A helical minibinder on the strands and loops of LptE

The surface covered by this binder was a patch of beta strands bordered by loops and a short helical turn, with hydrophobic side chains lying among charged ones. It belonged to LptE, an LPS-assembly lipoprotein from Oceanospirillaceae. The binder was a 76-residue minibinder that met the patch with two helices. Every structure and every effect on binding described here came from computer prediction, and none was measured.

The target sequence: MRHLIFLLSLTLIASCGWQLRGVSELPEGFRIIHVSGGPQGIREQLVQRLRFNDVVVPERALDAPAQIEINEYSVERRTLTVNSVGQIAEYEFNALLDVTVIRGEETYQFVTESRRTLSNDVNNVVATQQEERQLRDALDSDLLSRLMRRLERL

The starting binder: SLIEMIKALMKMLDMMYEFLEDLKLKKEKELEEQGGEDEELKEEIEAIKERMRAVLRAANRARRMLPEAEEAAANQ

Folding the sequences together gives this model.
Amino acid sequence: MRHLIFLLSLTLIASCGWQLRGVSELPEGFRIIHVSGGPQGIREQLVQRLRFNDVVVPERALDAPAQIEINEYSVERRTLTVNSVGQIAEYEFNALLDVTVIRGEETYQFVTESRRTLSNDVNNVVATQQEERQLRDALDSDLLSRLMRRLERL
Amino acid sequence: SLIEMIKALMKMLDMMYEFLEDLKLKKEKELEEQGGEDEELKEEIEAIKERMRAVLRAANRARRMLPEAEEAAANQ
């Protein structure tokens, strides 16, 4: 009876597939990565994304054999369309993340971009502002996902 | 020993990196105080960053040599 319960426990541990997704798909040279530069918000999100993929992120650059330097992060909003009475109907958001990656003696530069549109409800400014915040979060997530995919291809 | 020499080199590179980082931060503060429009200062900052990257690459080279040196010592 105890042996059967023990075996069942082992199979339950092995069947946690989402934990296996936490195993790094990054190349061998990216198990320990130092991250620097950029605004704290996007830098901390990148660090969290790396740690979710089982990357160790030390505080000191020389404690890692690989480094990611955030050169630029920006999100620009522009008017995309106006309605028949000249009110803004849509905004376009263009986000950019520019990084330098050092792996061993090699240096790479990546630029990731993301674009979203936002419909402007002139009759409900609060709802539009909430949608903009969610859209900005989605842009950040997309920039980082694109960067992670570029790292996986190295 | 070769192992001790590699570790000393790594410590020297770490000190160089910290010096360059402090210099970069000082120059970045000067740029911010001038309104962010001094192109010569921007070029100086980029030059410091490139030197920092060179230090990182040298440190990575030295770190790669350490397992080889430890293996050679173990075979002695």

In the starting model, the binder's first helix paired Asp14 and Glu18 with target Arg60 and laid Tyr17 against target Ala61 and Leu62. Its second helix reached from target Glu69, across Ile102, to the loops carrying Pro65, Gly104 and Glu105. Each candidate was made by replacing binder residues in the parent sequence, meaning the best design up to that point.

Candidate 1. E18D+R57L+R64W in the binder was expected to lower affinity for the target. The shorter Asp18 kept the salt bridge to target Arg60. Leu57 rested against target Ile102 and Glu105 but could not make the arginine's hydrogen bond to Thr107, and Trp64 gave up a salt bridge to Glu105 without finding a steady contact. Trading polar partners for hydrophobic bulk beside an acidic loop was a plausible cause, though the replacements were not tested separately.

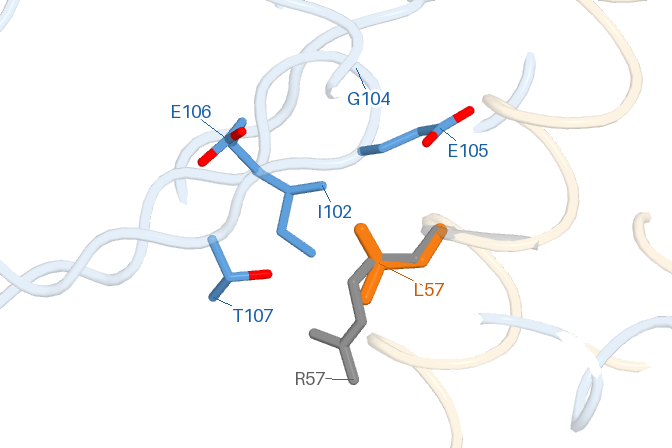
R57L near target Ile102, Glu105 and Thr107, with the old binder laid onto the new pose, the old side chain gray, the new one orange and target residues blue. Dashes in these pictures mark polar contacts in a single prediction; the discussion ignores those that don't recur across predictions.

Candidate 2. Next came R53Y, and predicted binding held. Binder Arg53, on the second helix, had formed a salt bridge with target Glu69 while lying on Thr100 and Ile102. Tyrosine covered all of these and hydrogen bonded to Glu69. Binder Lys24 picked up a salt bridge to that glutamate, while Lys49 left it for a hydrogen bond to target Asn71. The exchanges apparently balanced out, and the parent sequence stayed.

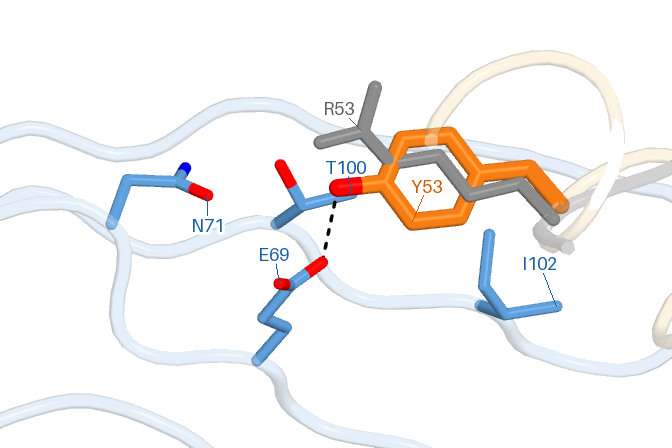
R53Y with target Glu69, Asn71, Thr100 and Ile102.

Candidate 3. According to the prediction, R53Y+A59Y+A62L made the binder better at holding the target. Tyr53 and the lysines behaved as in candidate 2. Binder Tyr59 lay against target Leu62, as the alanine had, while the binder's own position 62 had no steady target contact before or after. Since R53Y alone had been neutral, the gain seemed to need one or both of the other replacements, perhaps because a ring covers a leucine more fully than a methyl group does. This candidate became the parent sequence.

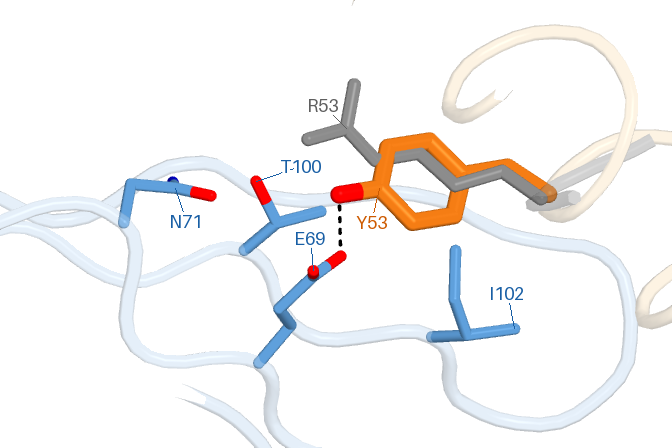
R53Y among target Glu69, Asn71, Thr100 and Ile102.

Candidate 4. Against the parent sequence, R57M+N60V+R61H was predicted to leave a much poorer binder. The complex could no longer be modelled with confidence, so only the old contacts were informative. Binder Arg57 had hydrogen bonded to target Thr107, Asn60 to the backbone of Pro65 and Gly104, and Arg61 had paired with Glu105. Methionine and valine lack hydrogen-bonding side chains and histidine is mostly uncharged, so the combination probably stripped too much polar support from these loops.

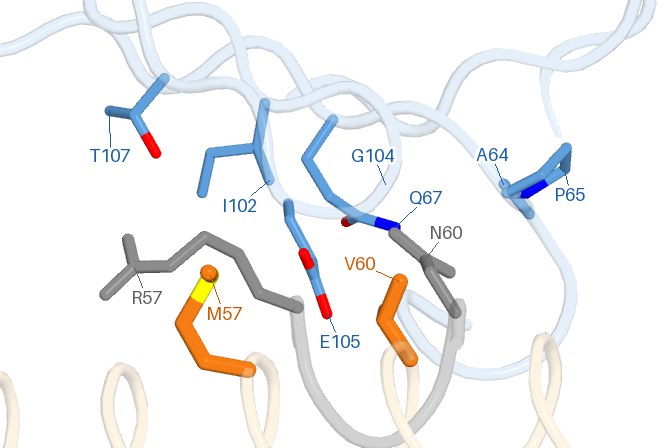
N60V and R57M near target Pro65, Gly104, Glu105 and Thr107.

Candidate 5. The binder with R61K matched the parent sequence in the prediction. Lysine still leaned on target Glu105 but did not form the arginine's salt bridge. That ion pair therefore seemed to contribute little, as is common for exposed charges that water can satisfy. The replacement was not kept.

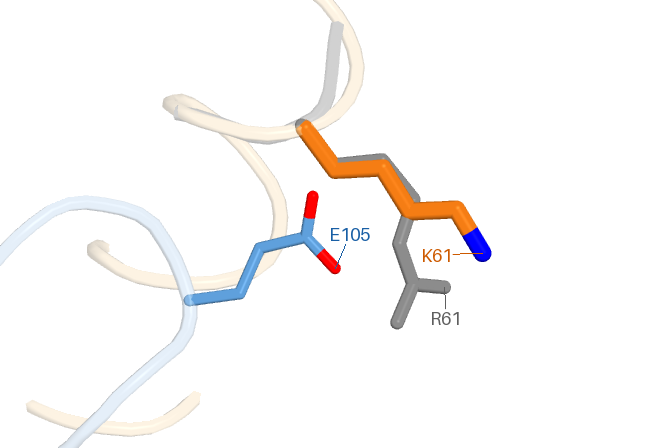
R61K beside target Glu105.

Candidate 6. With K24R+R57K+N60S, predicted affinity fell below that of the parent sequence. Binder Arg24 preserved the salt bridge to target Glu69, and Lys57 preserved the hydrogen bond to Thr107. Ser60, however, only rested against target Gly104, without the asparagine's backbone hydrogen bonds or its contact with Pro65. Binder Lys49 also lost target Asn71, and Tyr53 no longer lay against Glu69. A serine too short to span the loops was the likeliest explanation, although it was not isolated.

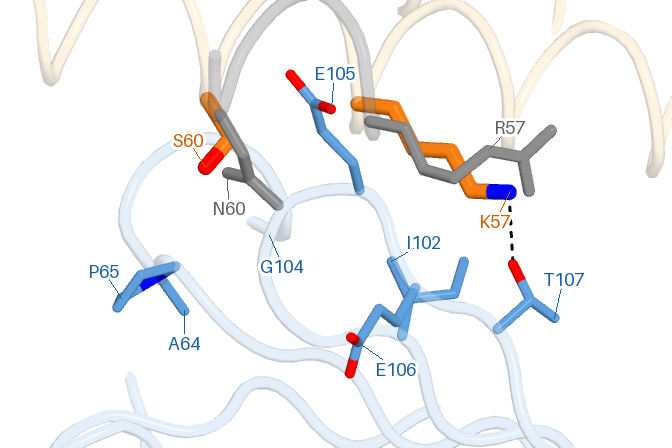
R57K and N60S with target Pro65, Gly104, Glu105 and Thr107.

Candidate 7. K49Y+Y53I+L56S was expected to cut affinity for the target sharply. No reliable placement of the binder emerged. In the parent, binder Lys49 had bonded to target Asn71, Tyr53 had covered Glu69, Thr100 and Ile102, and Leu56 had sat on Gln67 and Ile102. Swapping the ring for isoleucine and the leucine for a small polar residue may have left Ile102 poorly covered, but any of the replacements could have contributed.

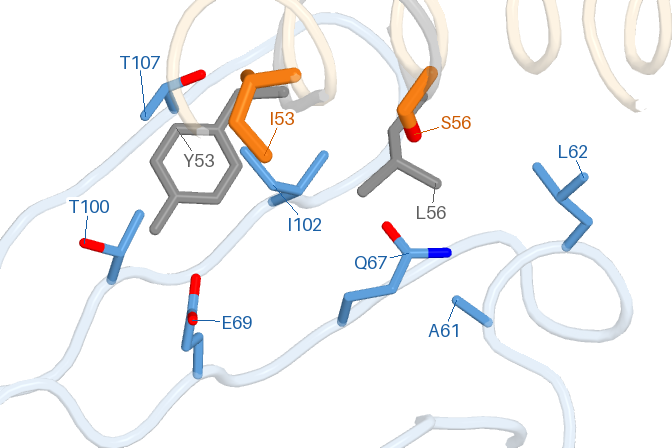
L56S and Y53I near target Gln67, Glu69, Thr100 and Ile102, with the variant laid onto the earlier design's pose.

Candidate 8. For L56A+N60Y+R61Y, modelled binding worsened greatly. Again the binder's position was uncertain. Alanine removed most of the side chain that had reached target Gln67 and Ile102, while tyrosines displaced the amide that bonded to Pro65 and Gly104 and the charge that faced Glu105. Too little bulk over the strands and too much at the loops was a reasonable reading, though only an inference.

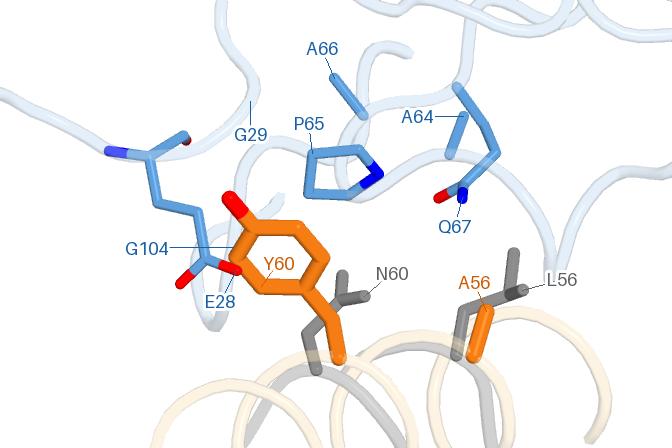
N60Y and L56A near target Pro65, Gln67 and Gly104, with the variant laid onto the earlier design's pose.

Candidate 9. According to the prediction, M12G made the binder no better or worse at holding the target. This position on the first helix had no steady target contact with either residue. Glycine generally destabilizes helices, so an unchanged interface prediction was no assurance about folding. The parent sequence kept its methionine.

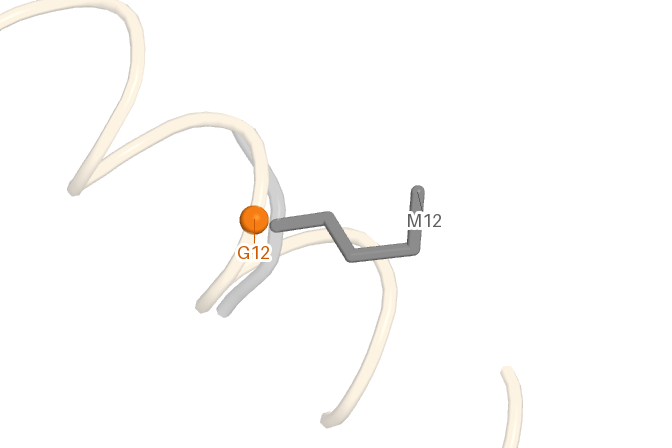
M12G, with no target residue close enough to be drawn.

Candidate 10. Relative to the parent sequence, L25K+Y53R+N60Q was predicted to give a far weaker binder. Binder position 25 stayed clear of the target, and Arg53 restored its salt bridge to target Glu69. Gln60 bonded to the backbone of target Leu62 and Ala64 instead of Pro65 and Gly104. The binder shifted, and its Lys24, Lys49 and Leu56 lost target Glu69, Asn71 and Ile102, respectively. Because arginine and tyrosine had been interchangeable in candidate 2, suspicion fell on the amide's longer reach, though an effect of L25K on the fold could not be excluded.

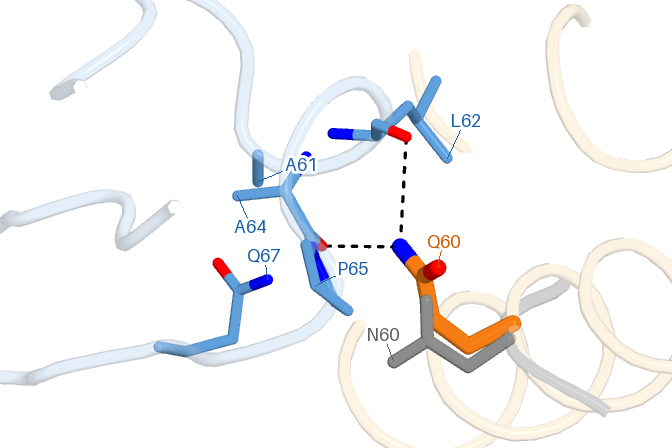
N60Q with target Leu62, Ala64 and Pro65, the old binder laid onto the new pose.

Candidate 11. The binder with D22N+L56I+R61K was modelled as roughly equal to the parent sequence. Binder position 22 made no steady target contact, and Lys61 behaved as in candidate 5. Ile56 lay on target Gln67 and Ile102 just as leucine had, suggesting that hydrophobic volume mattered more there than exact branching. Nothing was carried forward.

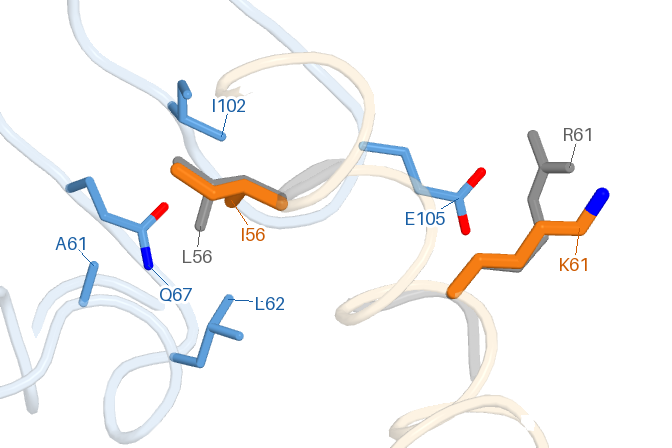
L56I and R61K with target Gln67, Ile102 and Glu105.

Candidate 12. With Y53R+L56F+Y59A, predicted affinity stayed at the parent's level. Binder Phe56 extended its contacts from target Gln67 and Ile102 to Ala61, Leu62, Pro65 and Ala66, and Ala59 still touched target Leu62. Binder Arg53 and Lys49 paired with target Glu69 in place of Lys24, Tyr17 gained a hydrogen bond to target Gln67, and Arg63 lost one to target Ala64. The larger residue at 56 may have offset the smaller one at 59, but that was not tested directly. The parent sequence was retained.

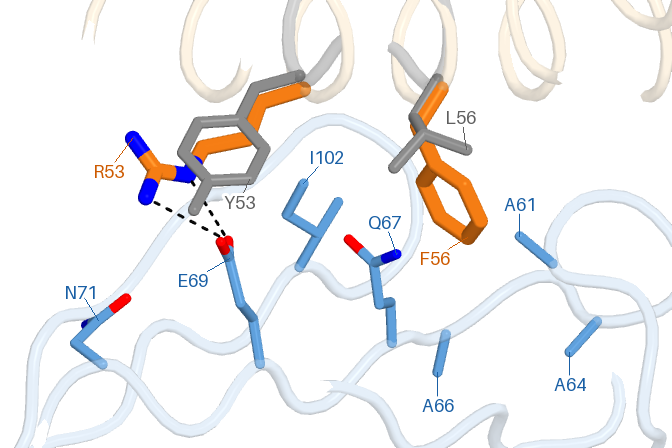
L56F and Y53R near target Ala61, Gln67, Glu69 and Ile102, with the old binder laid onto the new pose.

Candidate 13. Y53F was expected to raise affinity for the target. The ring stayed against target Glu69, Thr100 and Ile102, while the hydrogen bond to Glu69 disappeared with the hydroxyl. Binder Glu28 also came close to Glu69, normally an unfavorable pairing. The contacts alone did not explain the gain. Possibly the hydroxyl had cost more to remove from water than its bond repaid, with binder Lys24 already partnering the glutamate. This became the new parent sequence.

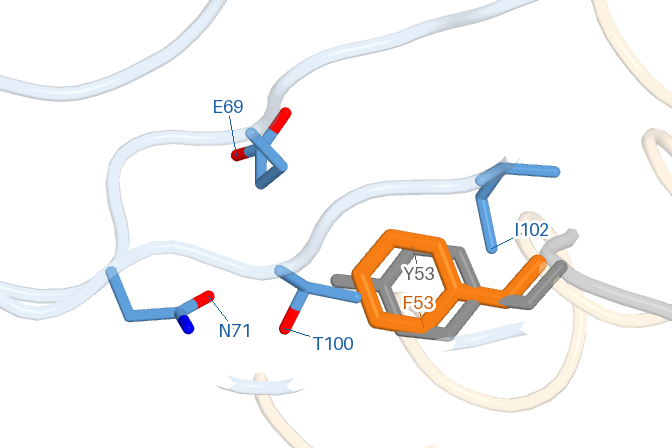
Y53F with target Glu69, Asn71, Thr100 and Ile102.

Candidate 14. R61K was then tried in the new parent, and computed binding held. Here binder Arg61 simply rested on target Glu105 without a salt bridge, and lysine did the same. The two long, basic side chains again appeared interchangeable, and arginine stayed.

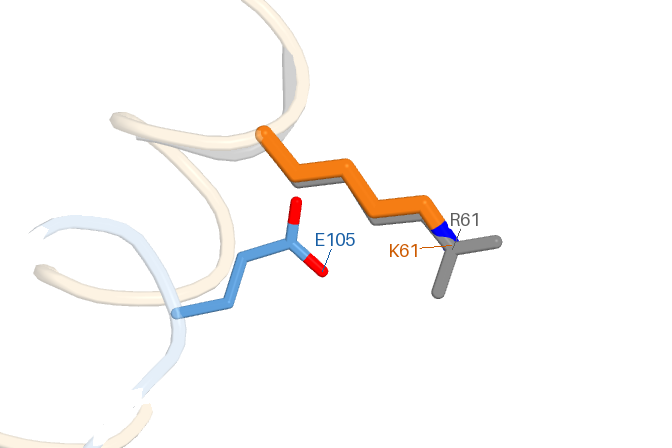
R61K next to target Glu105.

Candidate 15. According to the prediction, Y59R made the binder worse at holding the target. Arginine kept contact with target Leu62 and added a hydrogen bond to its backbone, but the binder moved. Its Glu18 came against target Leu62 and its Glu28 drew away from Glu69, while Asp14 lost the salt bridge to target Arg60 and Asn60 no longer lay on Pro65. A charged side chain seemed to suit this hydrophobic spot poorly, and the new bond apparently did not repay the disturbance.

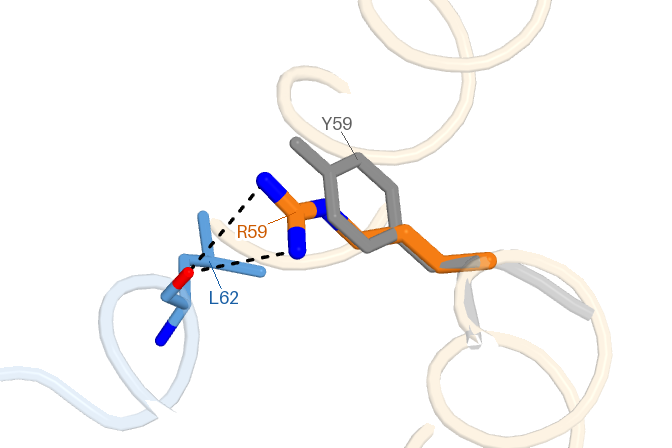
Y59R at target Leu62, with the old binder laid onto the new pose.

Candidate 16. Against the parent sequence, E50Q was predicted to leave binding essentially unchanged. Neither residue at this second-helix position had a steady target contact, which probably explained why removing the charge mattered so little. It was not adopted.

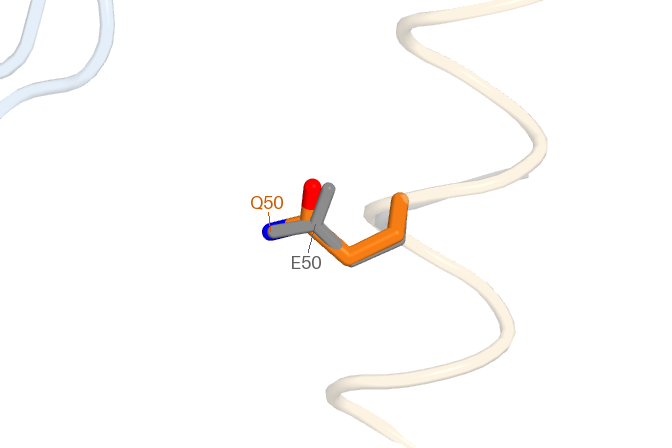
E50Q, with no target residue near enough to be shown.

The best design overall was candidate 13, which carried R53F+A59Y+A62L relative to the start. It had a confidently modelled interface and was predicted to bind better than the starting binder.

The final sequence: SLIEMIKALMKMLDMMYEFLEDLKLKKEKELEEQGGEDEELKEEIEAIKERMFAVLRAYNRLRRMLPEAEEAAANQ

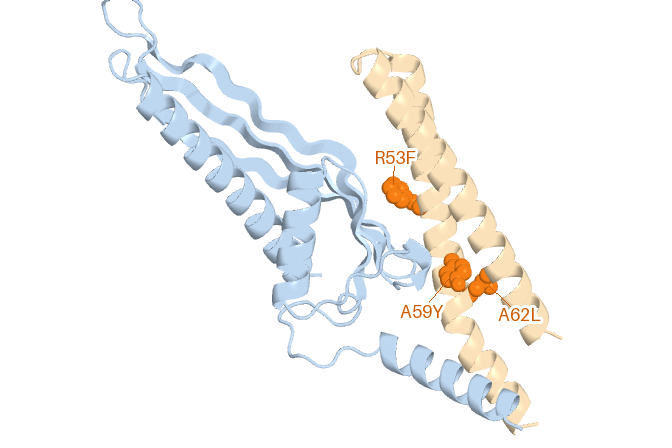
The whole final complex, with the target pale blue, the binder pale orange and side chains that differ from the start as orange spheres.

Over the target's strands, the predictions favored hydrophobic cover: phenylalanine at binder position 53 on Thr100 and Ile102, and leucine at 56, where isoleucine and phenylalanine were also tolerated in combinations. Against target Leu62, they preferred tyrosine to arginine at binder position 59.

At the loops, they favored keeping binder Asn60, whose amide reached the backbone of target Pro65 and Gly104, and Arg57, which bonded to Thr107. Every candidate that replaced either was predicted to bind worse, though always with other replacements present. Position 61 accepted arginine or lysine. Around this center, the best model retained binder Asp14 and Glu18 opposite target Arg60, Tyr17 on Ala61 and Leu62, Lys24 opposite Glu69, Lys49 at Asn71, Arg63 on the backbone of Leu62 and Ala64, and Arg64 opposite Glu105.

The predictions argued against combinations that shrank position 56, resized Asn60 or put hydrophobic residues in place of the arginines facing Glu105, and against adding a hydrogen bond at the expense of the binder's overall placement.